# An antibody against the loop and helices of a small bacterial protein

The surface this antibody covers centres on an exposed loop, where a threonine and a glutamine sit close to a greasy isoleucine. Neighbouring helices add a phenylalanine, a leucine and negatively charged glutamates. It belongs to a conserved protein from Alphaproteobacteria.

Target sequence: MDGHLKETEFQDAGLTAQSIVGEVMRRHPATLPVFLRRHMHCPGCPMAPFMTLAEAAENYRTDLGALLAELNAACR

Starting antibody Fv: VH: EVQLQQSGPELVKPGASVKMSCKASGYTFTDYFMNWVKQSHGKSLEWIGRIVPKAGITFYNQKFKGKATLTVDKSSRTAHMELRSLTSADSALYFCVRQGIYYESYNTYWGQGTTVTVSS VL: DILLTQSPAILSVSPGERVSFSCRASQSVNNELHWYQQRTNGSPRLVIKYASTLASGIPSRFSGSGSGTDFTLSINSVESEDIADYYCQQLYSATHTFGGGTKLEIK

The heavy and light variable domains are VH and VL, numbered sequentially along each chain. All structures and binding effects here come from a prediction model, with nothing measured at the bench.

At the outset, VH covers target I20, F50 and E55 and reaches the target's N-terminus, while VL covers target T16 to Q18, L64 and G65. Each round mutates the baseline, the best design so far, and is judged against it.

## Around the target's F50 and E55

Round 1 tries VL S93T, and predicted affinity stays about level. The CDR-L3 serine only grazes target Q18 and A54. Threonine does the same and also brushes E58, which gains a hydrogen bond from the backbone of VL A94. That brings no clear benefit, so serine stays.

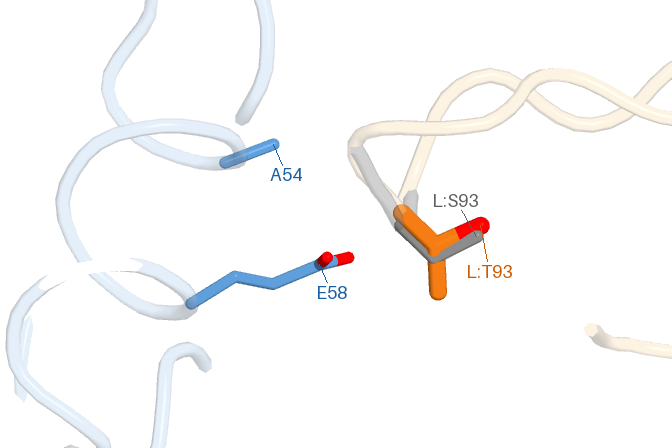
VL S93T beside target A54 and E58, with the old side chain gray, the new one orange and target residues blue. Here and below, any dashes link polar atoms that lie close in one sampled model; the text goes by what most predictions agree on, which may be fewer bonds.

In round 2, VH I57V+Y102V comes out behind in the prediction. Originally, I57 in CDR-H2 rests against target M47 and F50, and Y102 in CDR-H3 against L5. Now the antibody sits differently, with V57 holding no stable contact and V102 skimming target A69 and R76. Smaller side chains may fail to hold the old orientation, but the blame cannot be divided.

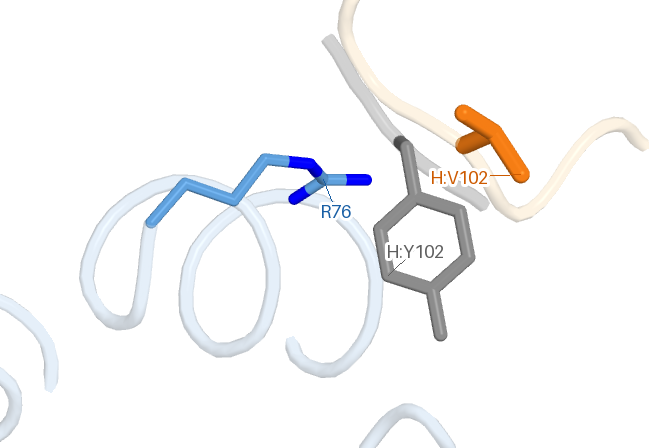
VH Y102V and target R76, with the old binder laid onto the new pose.

VH R50Y, in round 3, is computed to be strongly unfavorable. This CDR-H2 arginine forms a salt bridge with target E55 and a hydrogen bond to the backbone of F50. With tyrosine, the model cannot place the antibody reliably. A neutral ring cannot replace the charge pairing, which suggests that arginine anchors the complex.

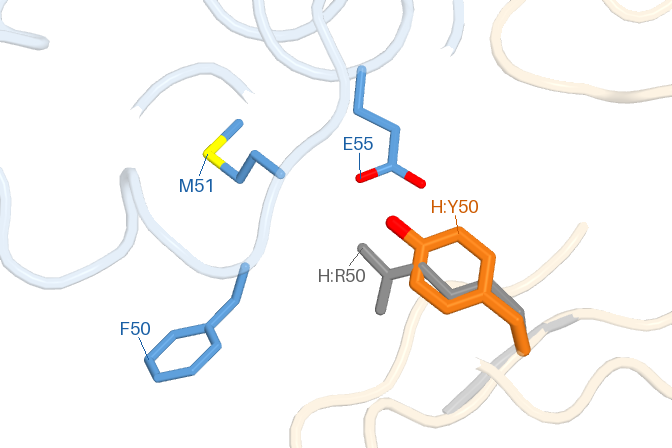
VH R50Y on the earlier design's pose, near target F50, M51 and E55.

## CDR-H3 and the flanks of the interface

Round 4 brings VH Y102R, and predicted affinity increases. The tyrosine's packing against target L5 is gone, and the arginine lies near target R27. Like charges normally repel, so the contacts do not explain the gain. Y102R enters the baseline.

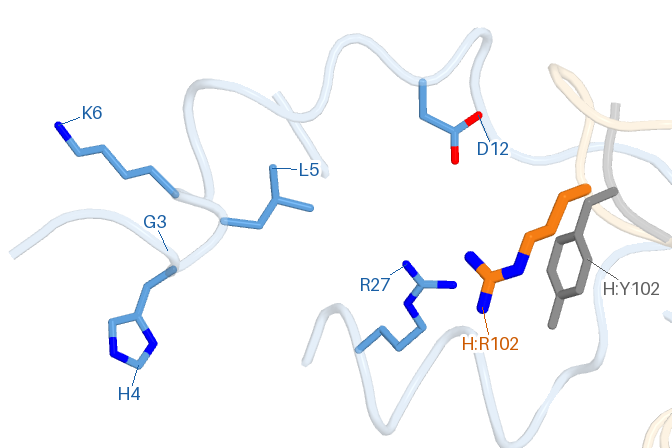
VH Y102R with target L5, D12 and R27.

With VH F59W in round 5, the prediction hardly moves. In the current baseline, F59 at the edge of CDR-H2 lies against target M47, F50, M51 and E55. Tryptophan keeps E55 but swaps the hydrophobic trio for E58 and N59. The exchange appears to be even, and phenylalanine remains.

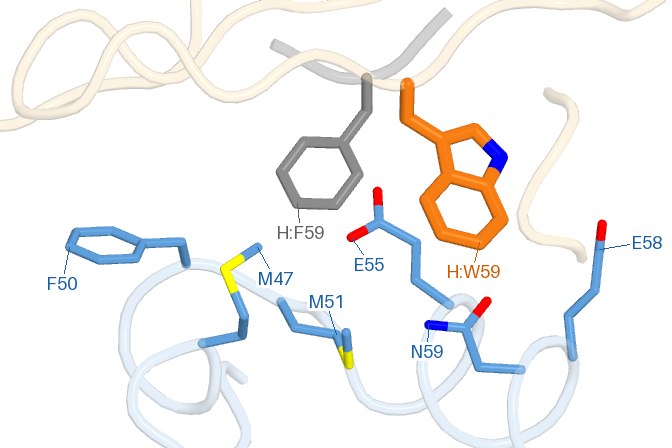
VH F59W among target M47, F50, M51, E55, E58 and N59.

Round 6 combines VH F59Y+VL Y92G, which is less likely to bind, by the model. Y59 stays against target E55 and hydrogen-bonds to E58, but leaves the hydrophobic trio. In CDR-L3, Y92 normally packs against target L64 and hydrogen-bonds to the G65 backbone, whereas glycine merely grazes A17 and L64. The new polar bond apparently cannot cover the losses, though this round does not separate the mutations.

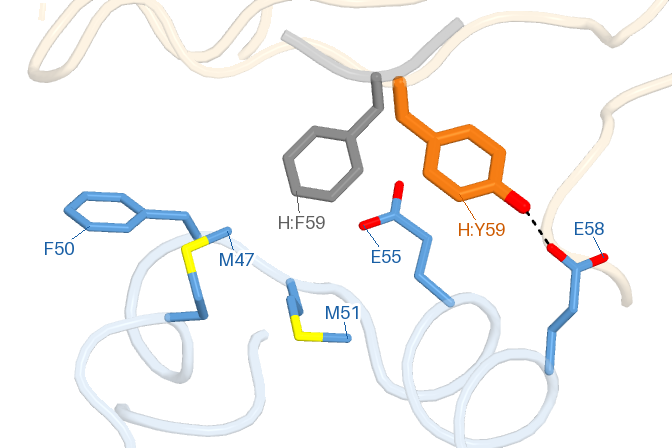
VH F59Y with target M47, F50, M51, E55 and E58.

## Along the loop from T16 to I20

For VH Y103E+VL L91S in round 7, predicted affinity decreases sharply. Y103 in CDR-H3 leans on target T16, while L91 in CDR-L3 holds Q18 through packing and a hydrogen bond from its own backbone. The variant has no trustworthy pose. The added negative charge, the lost bulk or both could be responsible.

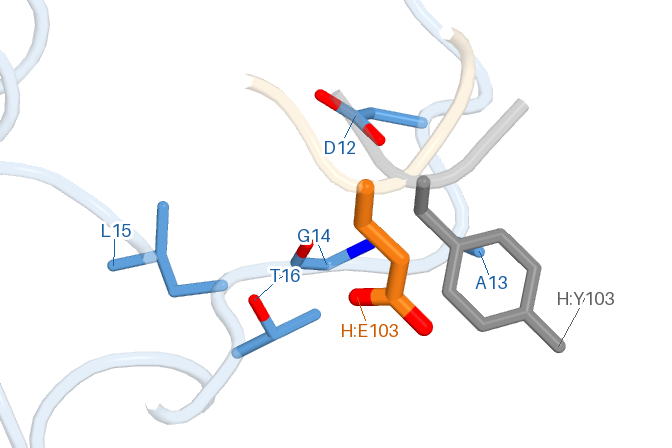
VH Y103E on the earlier design's pose, beside target D12 to T16.

Round 8, VH F33I+VL N30T, falls behind in the prediction. In CDR-H1, isoleucine meets target I20 just as phenylalanine does. In CDR-L1, threonine gives up the asparagine's faint touch on target G65 and L68. VL E32 also slips off T16, while VL A94 gains its backbone bond to E58. A looser hold on the loop is a possible cause, attributable to neither mutation alone.

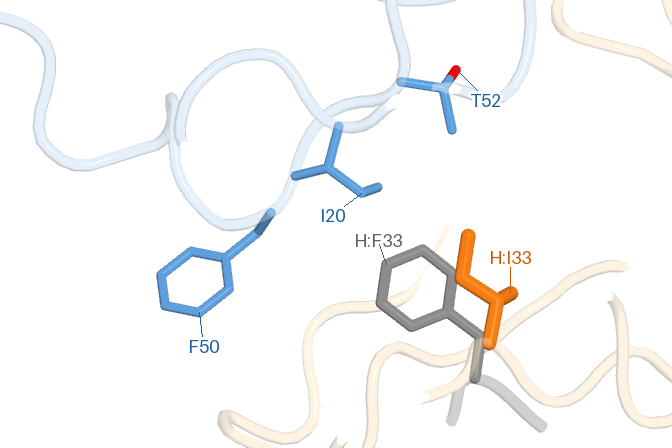
VH F33I near target I20, F50 and T52.

VH Y103K is computed to be favorable in round 9. Lysine packs against target T16 as tyrosine does, so the direct contacts leave the gain unexplained. Its positive charge may suit a region that includes target D12, which would also fit the setback with glutamate in round 7, but no salt bridge appears. Y103K joins Y102R in the baseline.

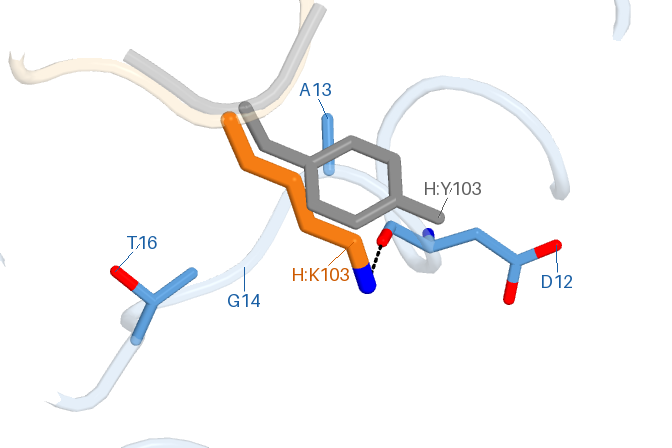
VH Y103K beside target D12, A13, G14 and T16.

Round 10 tests VL L91R and ends roughly even in the prediction. Arginine preserves both the packing against target Q18 and the backbone hydrogen bond. That bond needs no particular side chain, and arginine's long hydrocarbon stem can plausibly stand in for leucine. The baseline keeps L91.

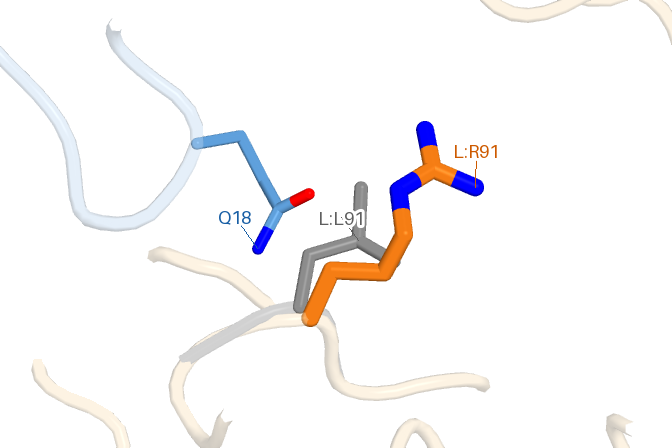
VL L91R against target Q18.

## The aromatic rim and CDR-H2

In round 11, VL Y92G on its own lowers predicted affinity. Glycine again forfeits the packing on target L64 and the hydrogen bond to G65, and VL E32 loses contact with T16. This mutation is thus costly by itself and could account for round 6, leaving the effect of VH F59Y unknown.

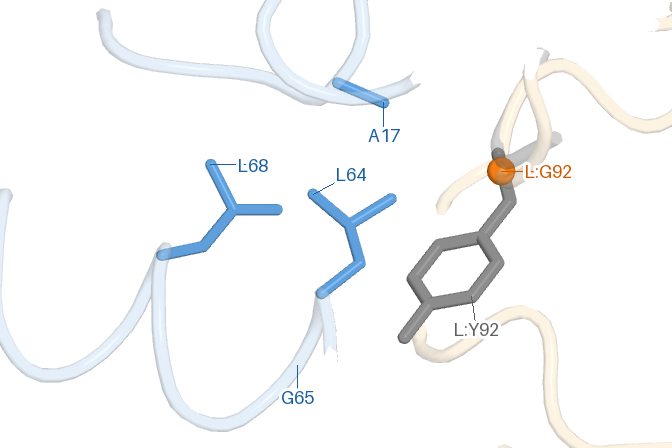
VL Y92G with target A17, L64, G65 and L68.

VH V52M, the mutation in round 12, makes binding less likely, by the model. Both valine and methionine in this CDR-H2 position touch target F50, but VH F59 now loses F50 and M51. The flexible chain seems to disturb neighbouring packing without finding a new partner.

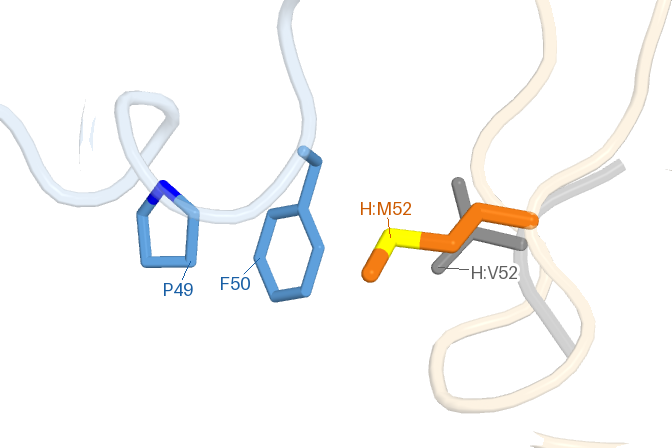
VH V52M next to target P49 and F50.

Round 13 introduces VL Y50N, computed to be unfavorable. The CDR-L2 tyrosine covers target T16, while the shorter asparagine makes no lasting contact. VH K103 comes off T16 too, and VH R102 moves away from target R27. The ring probably helps seat CDR-H3 as well as touching the target itself.

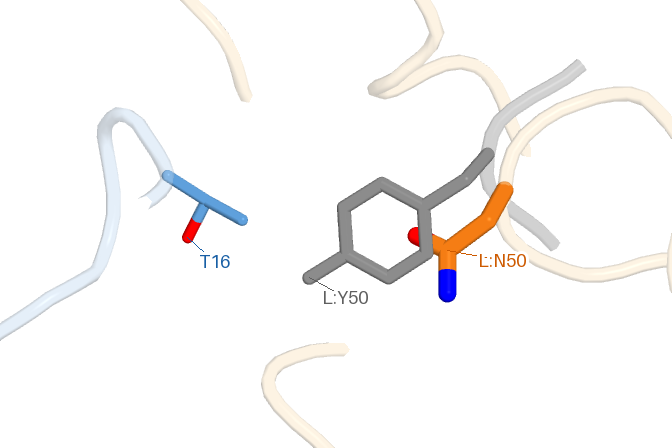
VL Y50N beside target T16.

In round 14, VH V52Y+I57A comes out ahead in the prediction. Where valine touches only target F50, tyrosine spans F50 and I20. Alanine retreats to a light touch on M47 and F50, and VH K54 gains a salt bridge with target E23. Meanwhile VH R50 loses its bond to the F50 backbone, and VH F59 loses F50 and M51.

Since methionine causes the same VH F59 losses without a payoff, the bridging ring and new charge pair are plausible sources of the gain, perhaps with alanine making room. Neither mutation is tested alone, and both are carried forward.

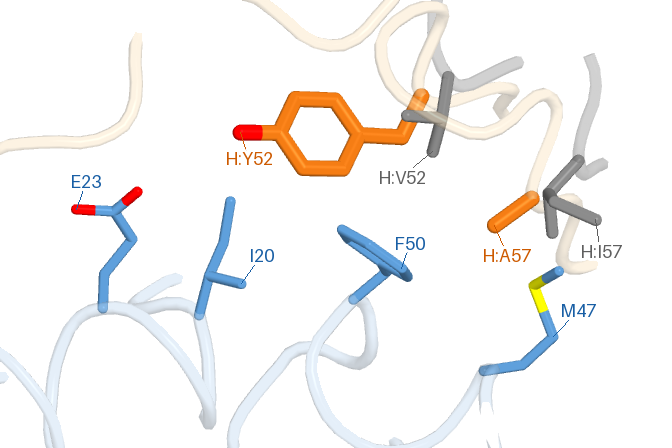
VH V52Y+I57A with target I20, E23, M47 and F50.

Predicted affinity decreases with VL Y92S in round 15. Serine only skims target A17, A54 and L64, without the tyrosine's bond to G65. VH I101 loses target I20, and VL E32 loses T16. VH R50 and A57 regain their hold on target F50 and VL A94 bonds to E58, yet these do not compensate. Together with glycine, this suggests that the position needs the ring's size and reach.

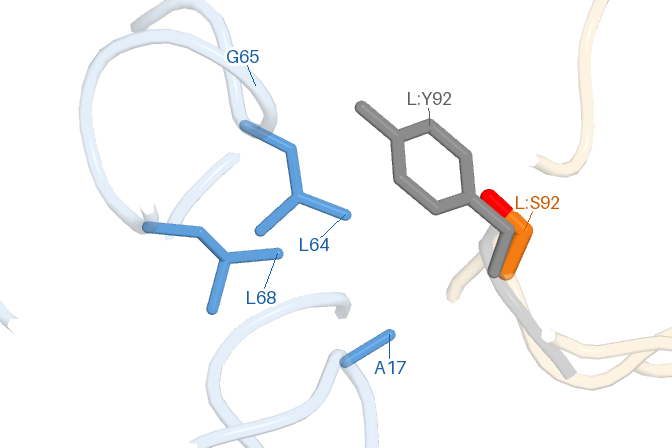
VL Y92S with target A17, L64, G65 and L68.

Round 16 makes VH I101W, which lands far behind in the prediction. The CDR-H3 isoleucine packs against target I20. Tryptophan spreads across S19, I20 and E23, and the salt bridge from VH K54 to E23 disappears. Despite touching more, the bulky ring probably crowds the site and displaces that charge pair.

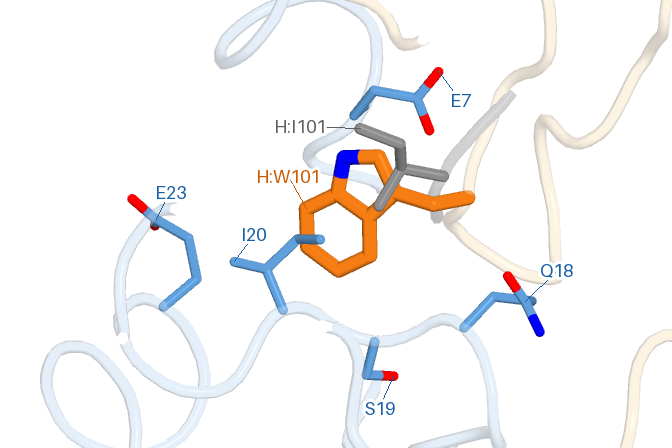
VH I101W near target S19, I20 and E23, with the old binder laid onto the new pose.

## What this target wants

The best design is the round 14 baseline, carrying VH V52Y+I57A+Y102R+Y103K with VL unchanged. It finishes far ahead of the start in the prediction, with a confidently modelled interface.

Final sequence: VH: EVQLQQSGPELVKPGASVKMSCKASGYTFTDYFMNWVKQSHGKSLEWIGRIYPKAGATFYNQKFKGKATLTVDKSSRTAHMELRSLTSADSALYFCVRQGIRKESYNTYWGQGTTVTVSS VL: DILLTQSPAILSVSPGERVSFSCRASQSVNNELHWYQQRTNGSPRLVIKYASTLASGIPSRFSGSGSGTDFTLSINSVESEDIADYYCQQLYSATHTFGGGTKLEIK

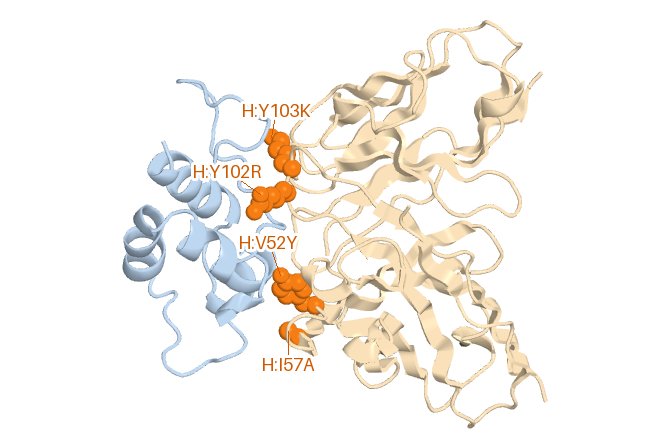
The final complex, with the target pale blue, the binder pale orange and side chains that differ from the start as orange spheres.

The predictions favor a close grip on the target's central loop. T16 is covered by VL Y50, VL E32 and VH K103, with the aromatic VL Y50 preferred over asparagine. Q18 takes hydrogen bonds from VH Q99, VL H96 and the backbone of VL 91, where leucine and arginine both serve. I20 is enclosed by VH F33, Y52 and I101, and that last position prefers compact isoleucine to tryptophan.

On the helices, the model favors positive partners for the glutamates, with VH R50 facing target E55 and VH K54 facing E23. It also favors tyrosine at VL 92 for target L64 and G65, and tyrosine at VH 52, paired with alanine at 57, over target F50. Basic residues at VH 102 and 103 beat the original tyrosines, for reasons the contacts leave open.

The changes to avoid, by these predictions, are removing the charge at VH 50, shrinking VL Y50 or Y92, placing methionine at VH 52 and overfilling VH 101. Extra contacts with target E58 appear repeatedly without a predicted gain, so an added contact is worth judging by what it displaces.